A loop phenylalanine, set among other aromatic rings and flanked by arginines, is the landmark of this site on a TfoX/Sxy family protein from Pseudomonadota. The binder is a nanobody, numbered sequentially along its chain. All structures and binding effects here are computed, and none is measured.

Target: MANSLAGEVAYTLRGLGDVEVRRFFAGSSLRLGGVQFAFVMKGVLYLRVNDLTRGKFEDAGCKPFSYAGGDRKMTVASYYEAPADVMEDPSMLRRWVRDAHRAAIQAKSAGRRGWQRRAKRT

Starting nanobody: QVQLQESGGGSVQAGGSLKLSCAASGRTSSILIMGWFRQAPGQDREFVATIAGNVMTLYADSVKGRFTISRDNAKNTGYLQMNSLKPEDTAVYYCAASNDLAGDNADDYDYWGQGTQVTVSS

The predicted pose of the binder on its target:
């Protein structure tokens, strides 16, 4: 059997640490240090973005992940398609993944720190 | 900014059914994901099920085919229908929610309820 796209990407990224592939709805998530930075769905790799990085995806013509939610399209602005030229260049993919992983860590740290800090003080 | 309150827990005999509810209040329009986790005494919190929108679901293997997750976005309420209950399903069940895509990792969820006890007798 051919390897999955998620498995191939995880192999390319092995120098960054332990990249874990897990089931994620109808696709697979990719995690580094316990933090999800990407997922693959229907043969497309989506990378986590934040406000600092979203522009380079949009400049490359990439779209955010979307799915049908009942009668309408639901858009997930925190994940964008990886550009084709990034997918073809392992060095470039590793750099874009570092940005995605940092965006994912920052999003979770900011939310968790605020909530947990307030709870501890009372 | 989001508060979650579980209800519907209780005691049943093995083979029975329960339906849990999770009412969300506050800034609920930002919730993308609702999920359920459970924790038995002396165990780590365990993933049960999660839903994005109304259509994308993921279940733990131990509950697949017996449990059904759903949500009613108009009521800001999630549900977990639990059928064919077994003694090993005994746990405190927690509702969780996220403003981002999240799967089976509790660390990815921003908001948590207080928990509701489910006890399944032999």
């Amino acid at each position: 059997m051919a390897n999955s796209l998620a498995g191939e990407v995880a192999y390319t990224l092995r120098g960054l640490g332990d990249v874990e592939v897990r089931r994620f709805f109808a696709g697979s998530s990719l995690r580094l240090g316990g933090v999800q930075f990407a997922f693959v769905m229907k043969g497309v790799l989506y990378l986590r973005v934040n406000d600092l990085t979203r522009g380079k995806f949009e400049d490359a013509g990439c779209k955010p992940f979307s799915y049908a939610g009942g009668d309408r399209k639901m858009t997930v602005a925190s994940y964008y398609e990886a550009p084709a030229d990034v997918m073809e260049d392992p060095s470039m993919l590793r750099r874009w993944v570092r940005d995605a992983h940092r965006a994912a860590i920052q999003a979770k740290s900011a939310g968790r720190r605020g909530w947990q800090r307030r709870a501890k003080r009372t | 900014q989001v508060q979650l309150q579980e209800s519907g827990g209780g005691s049943v005999q093995a083979g029975g059914s329960l339906k849990l509810s999770c009412a969300a209040s506050g800034r609920t329009s930002s919730i993308l994901i609702m999920g359920w986790f459970r924790q038995a005494p002396g165990q780590d919190r365990e993933f049960v099920a999660t839903i994005a929108g109304n259509v994308m679901t993921l279940y733990a293997d131990s509950v697949k085919g017996r449990f059904t997750i759903s949500r009613d976005n108009a009521k800001n309420t999630g549900y977990l229908q639990m059928n064919s209950l077994k003694p090993e399903d005994t746990a405190v069940y927690y509702c969780a929610a996220s403003n981002d895509l999240a799967g089976d990792n509790a660390d990815d969820y921003d908001y948590w309820g207080q928990g509701t006890q489910v006890t399944v007798s032999s």

At the start, the nanobody's CDR2 covers that landmark, the target's Phe25, and reaches target Tyr67. CDR3 sets Leu101 among hydrophobic side chains and pairs its aspartates with target Arg22, Arg31 and Arg48. Each mutant is made from, and compared with, the best design so far, which I call the template.

Should L58Q and A102G be made, predicted recognition of the target improves. In CDR2, Leu58 lies against target Arg23 and Phe25, whereas Gln58 stays on Phe25 and hydrogen bonds to its backbone. Binder residue 102 only grazes target Phe24 and Phe25 in either form. The new hydrogen bond is a plausible cause, though the pair cannot be separated here. Both mutations enter the template.

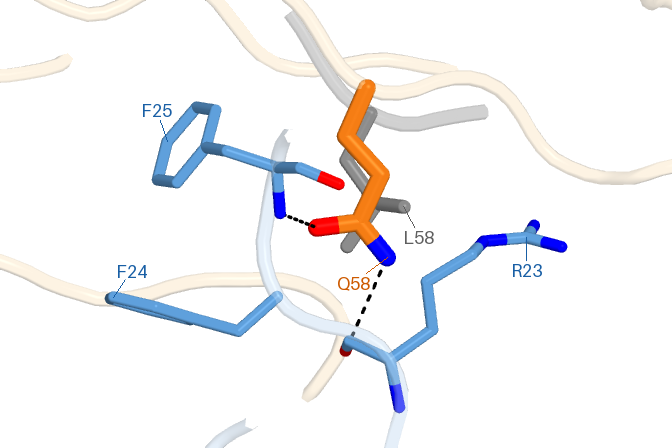
L58Q beside target Arg23, Phe24 and Phe25, with the old side chain gray, the new one orange and target residues blue. Only one of the repeated predictions is pictured each time, with dashes for its possible hydrogen bonds; some don't hold up in repeat predictions, and the text doesn't count them.

For G103N with D108W, the computed verdict is neutral. Binder Asn103 meets target Phe24, which the glycine hardly reaches, and hydrogen bonds to target Gln36. Binder Trp108 gives up the aspartate's salt bridge to target Arg31 and rests on target Arg48, Ala104, Ala107 and Lys108. The added packing may simply offset the lost charge pair. Neither mutation is kept.

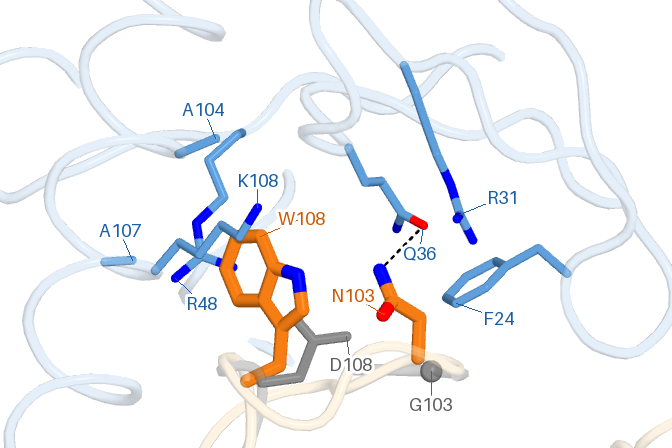
G103N and D108W, with the old binder overlaid on the new pose, near target Phe24, Arg31, Gln36, Arg48 and Lys108.

With N54L and D108W, the modelled binder appears to hold the target less tightly. The tryptophan makes the same trade as before, while binder Leu54 cannot form the asparagine's hydrogen bond to the backbone of target Gly70. The nanobody also shifts position. Losing two polar links may be the cost, despite new salt bridges elsewhere, and the template stands.

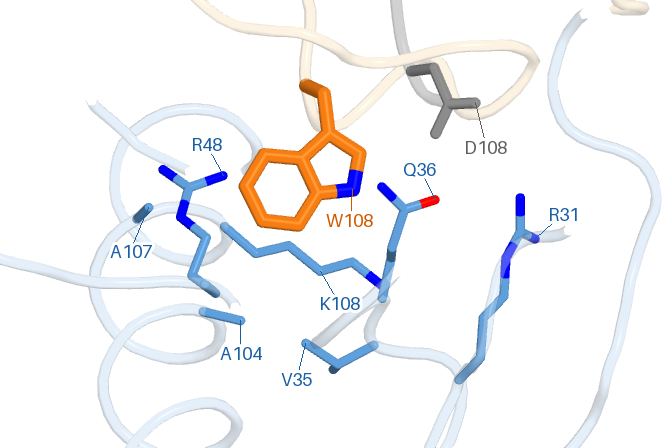
D108W among target Arg31, Arg48, Ala104, Ala107 and Lys108.

Should M56Y be made, recognition is expected to deteriorate. Met56 in CDR2 touches three target rings, Phe25, Phe65 and Tyr67, and tyrosine loses Phe65. A flexible methionine probably follows this uneven surface better than a flat, rigid ring can.

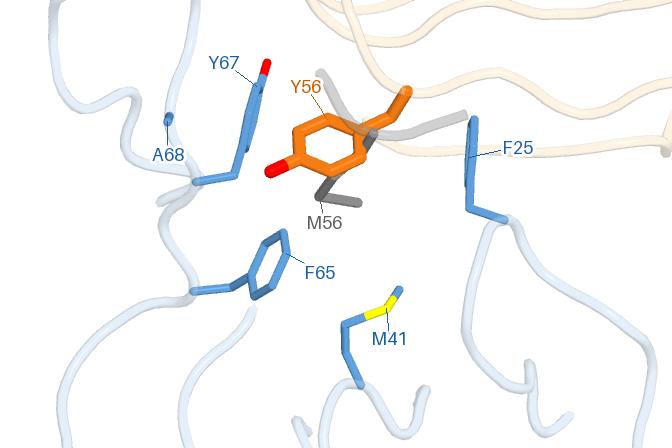
M56Y beside target Phe25, Met41, Phe65 and Tyr67.

Next is M56F, and the predicted verdict is a loss. Phenylalanine likewise keeps target Phe25 and Tyr67 but misses Phe65. That points to ring shape, more than tyrosine's hydroxyl, as the trouble. The template retains Met56.

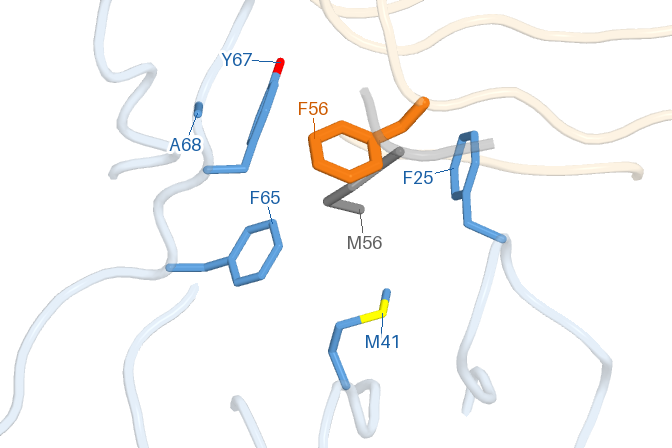
M56F beside target Phe25, Met41, Phe65 and Tyr67.

With A52Q and T57V, the binder appears to bind more weakly in the model. Its Gln52 extends from target Phe25 to Tyr67, while residue 57 still just brushes Phe25. Meanwhile, binder Gly53 loses its backbone hydrogen bond to target Tyr67, and binder Leu32 leaves target Val76. A polar amide between aromatic rings may repay those losses poorly, although the valine could contribute. Both are dropped.

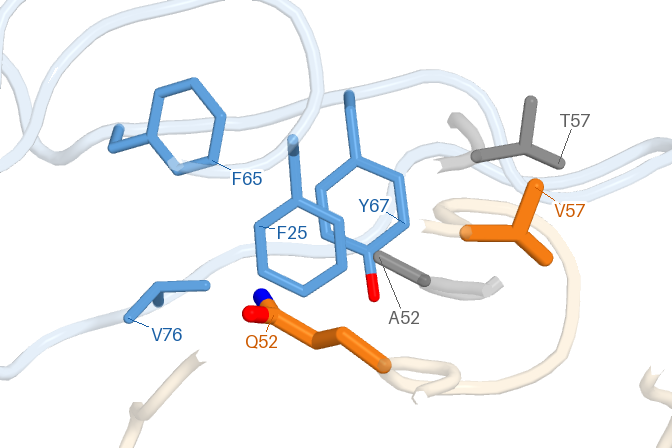
A52Q and T57V with target Phe25, Phe65, Tyr67 and Val76.

Should Q58R be made, predicted recognition deteriorates sharply. The binder's arginine lies against target Arg23 and Phe25, but the hydrogen bond to the Phe25 backbone is gone. It also brings positive charge close to Arg23, as binder Lys64 now does too. Repulsion on top of a lost bond is the likely explanation, and Gln58 stays.

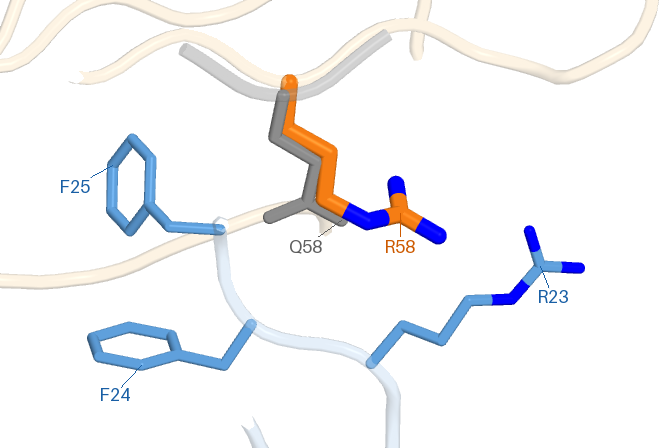
Q58R next to target Arg23, Phe24 and Phe25.

For S98A, the computed verdict is no real change. Neither serine nor alanine at this CDR3 position makes lasting contact with the target, so the interface presumably has little use for the hydroxyl. The template keeps serine.

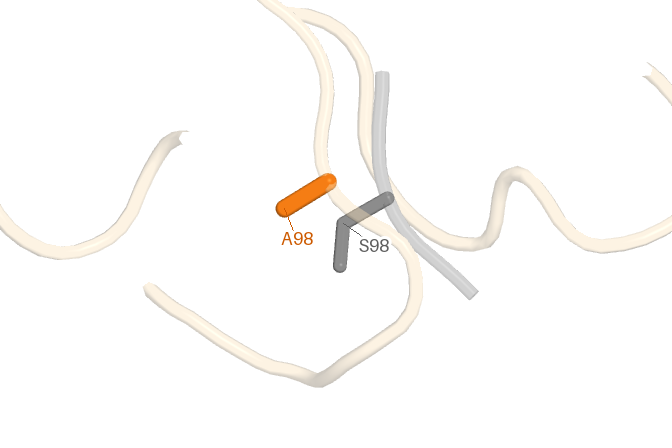
S98A, with no target residue near enough to draw.

With A52L, the modelled binder appears to grip the target more tightly. Alanine reaches only target Phe25, while leucine spans Phe25 and Tyr67. Binder Met56 moves from target Phe65 to Met41, and binder Leu101 gains target Tyr79. The earlier Gln52 mutant reaches the same two rings and, like this one, gives up the binder's Gly53 hydrogen bond, so the difference plausibly lies in leucine's nonpolar surface. Leu52 joins the template.

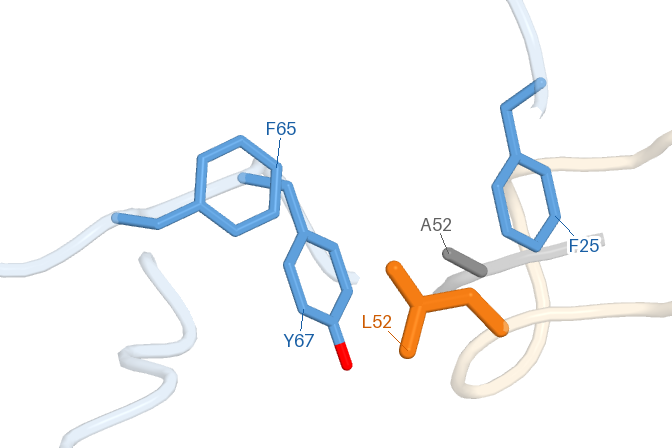
A52L against target Phe25, Phe65 and Tyr67.

Should D104V be made, recognition is predicted to suffer. Asp104 in CDR3 forms a salt bridge with target Arg22, whereas valine merely skims target Arg22, Arg23 and Arg31. A charge pair seems to be lost with almost no packing in return, and the aspartate is retained.

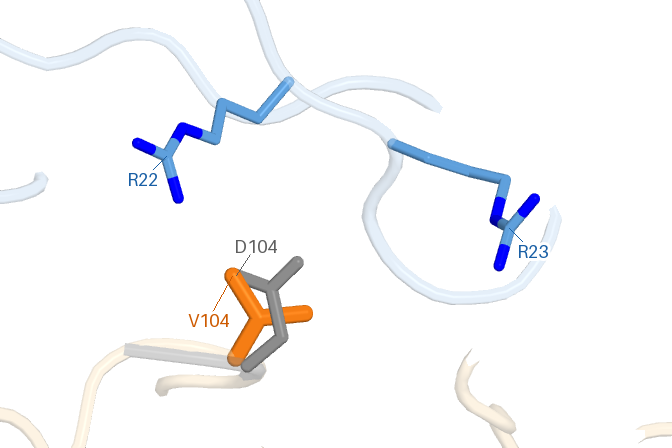
D104V near target Arg22 and Arg23.

Taken together, V55S and D100E draw a neutral predicted verdict. Binder residue 55 exchanges contact with target Tyr67 for a hydrogen bond to the backbone of target Ala68. Binder Glu100, one carbon longer than aspartate, preserves the salt bridge to target Arg48. This looks like an even trade alongside a conservative swap, and neither is carried forward.

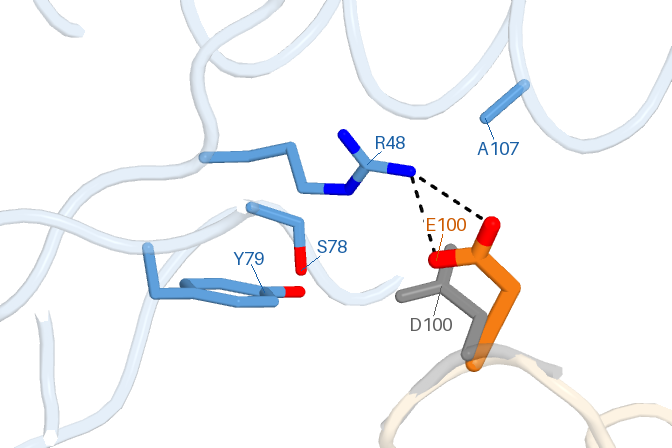
D100E with target Arg48, Ser78, Tyr79 and Ala107.

With N105I, binding appears tighter in the model. The template's Asn105 makes only glancing contact with target Arg22, Arg31 and Gly34, but isoleucine settles against both arginines. Arginine has a hydrocarbon stem and a flat face that can accept nonpolar packing, which probably explains the fit. Binder Met56 also regains target Phe65. Ile105 enters the template.

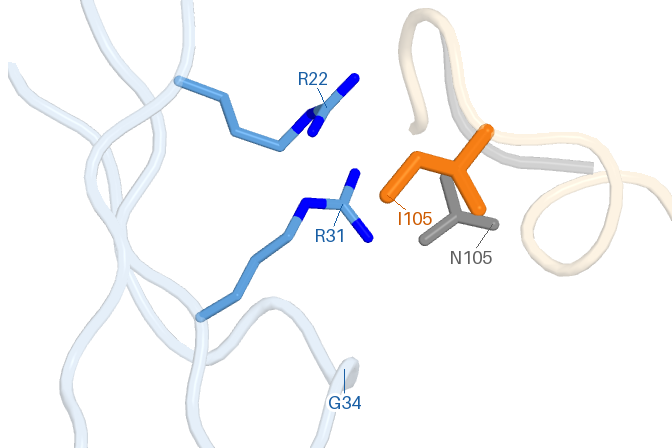
N105I beside target Arg22, Arg31 and Gly34.

Should T57L be made, recognition is expected to continue much as before. Threonine and leucine at this CDR2 position both scarcely reach target Phe25, so the extra hydrophobic bulk apparently finds nothing to cover. The template is unchanged.

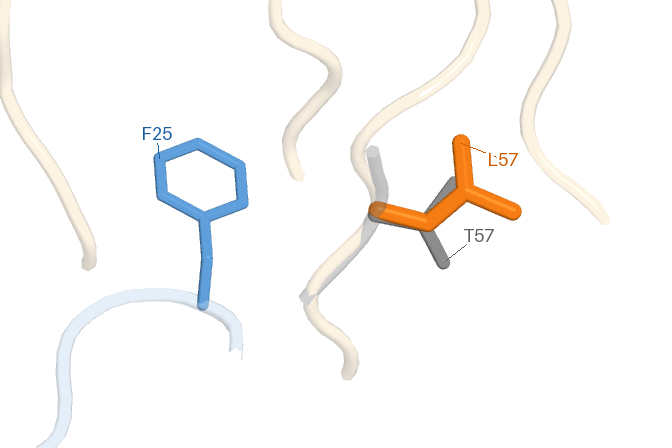
T57L near target Phe25.

On Y59L, the computed verdict is neutral. The binder's tyrosine is only at the fringe of target Arg23, and so is leucine, suggesting that the ring adds little to the interface. The mutation is not kept.

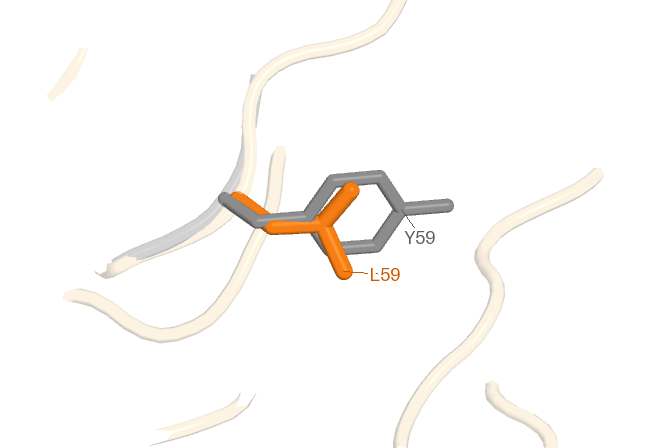
Y59L, with no target residue close enough to be shown.

With L52A and Q58L, which restore two starting residues, the modelled binder appears to bind less tightly. Its Ala52 no longer reaches target Tyr67, and its Leu58 keeps target Arg23 and Phe25 but lacks the backbone hydrogen bond. The return of binder Gly53's bond to Tyr67 does not make up the difference. This agrees with the gain from A52L alone, but leaves Gln58's own share unsettled. The template stands.

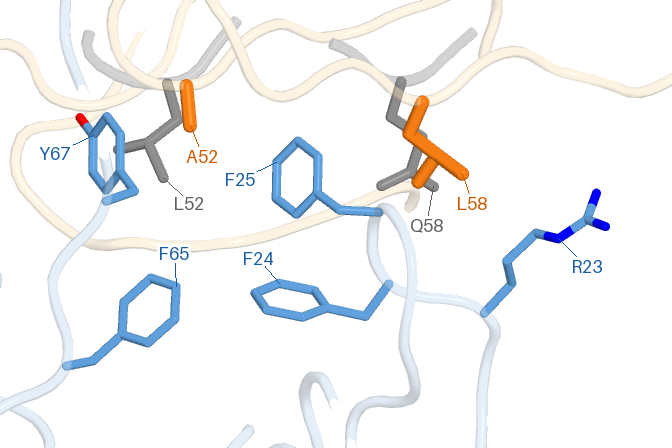
L52A and Q58L with target Arg23, Phe24, Phe25, Phe65 and Tyr67.

The best design overall carries A52L, L58Q, A102G and N105I. It is predicted to be far better than the start, and its interface is modelled with confidence.

Final nanobody: QVQLQESGGGSVQAGGSLKLSCAASGRTSSILIMGWFRQAPGQDREFVATILGNVMTQYADSVKGRFTISRDNAKNTGYLQMNSLKPEDTAVYYCAASNDLGGDIADDYDYWGQGTQVTVSS

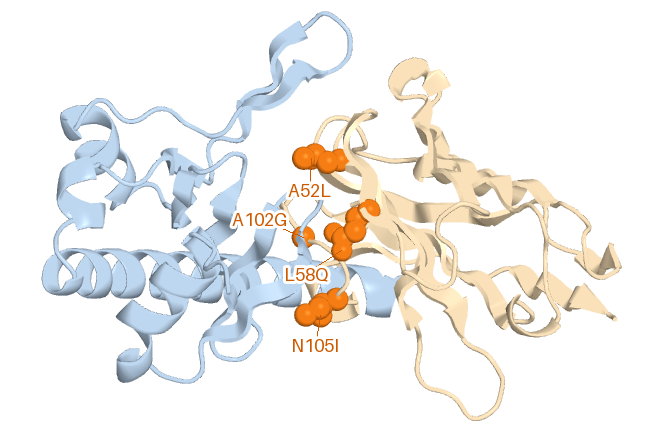
The final complex, with the target pale blue, the binder pale orange and side chains that differ from the start as orange spheres.

On this target's aromatic surface, the predictions favor nonpolar side chains without rings: binder Leu52 across target Phe25 and Tyr67, and binder Met56 against target Phe25, Met41 and Phe65. Binder Leu101, which is never varied, covers target Phe24, Phe39, Val76 and Tyr79. At binder position 58, they lean toward a neutral side chain that can hydrogen bond to the target's Phe25 backbone.

Around the target's arginines, they favor an acid at binder position 104 for Arg22, with a hydrophobic residue at 105 lying against Arg22 and Arg31. The best design also keeps acids at 100 and 108, paired with target Arg48 and Arg31. Binder positions 57, 59 and 98 look tolerant of the swaps tried. The predictions argue against aromatic rings at 56, removing the charge at 104, probably a polar side chain at 52 and, most strongly, a positive charge at 58 beside the target's Arg23.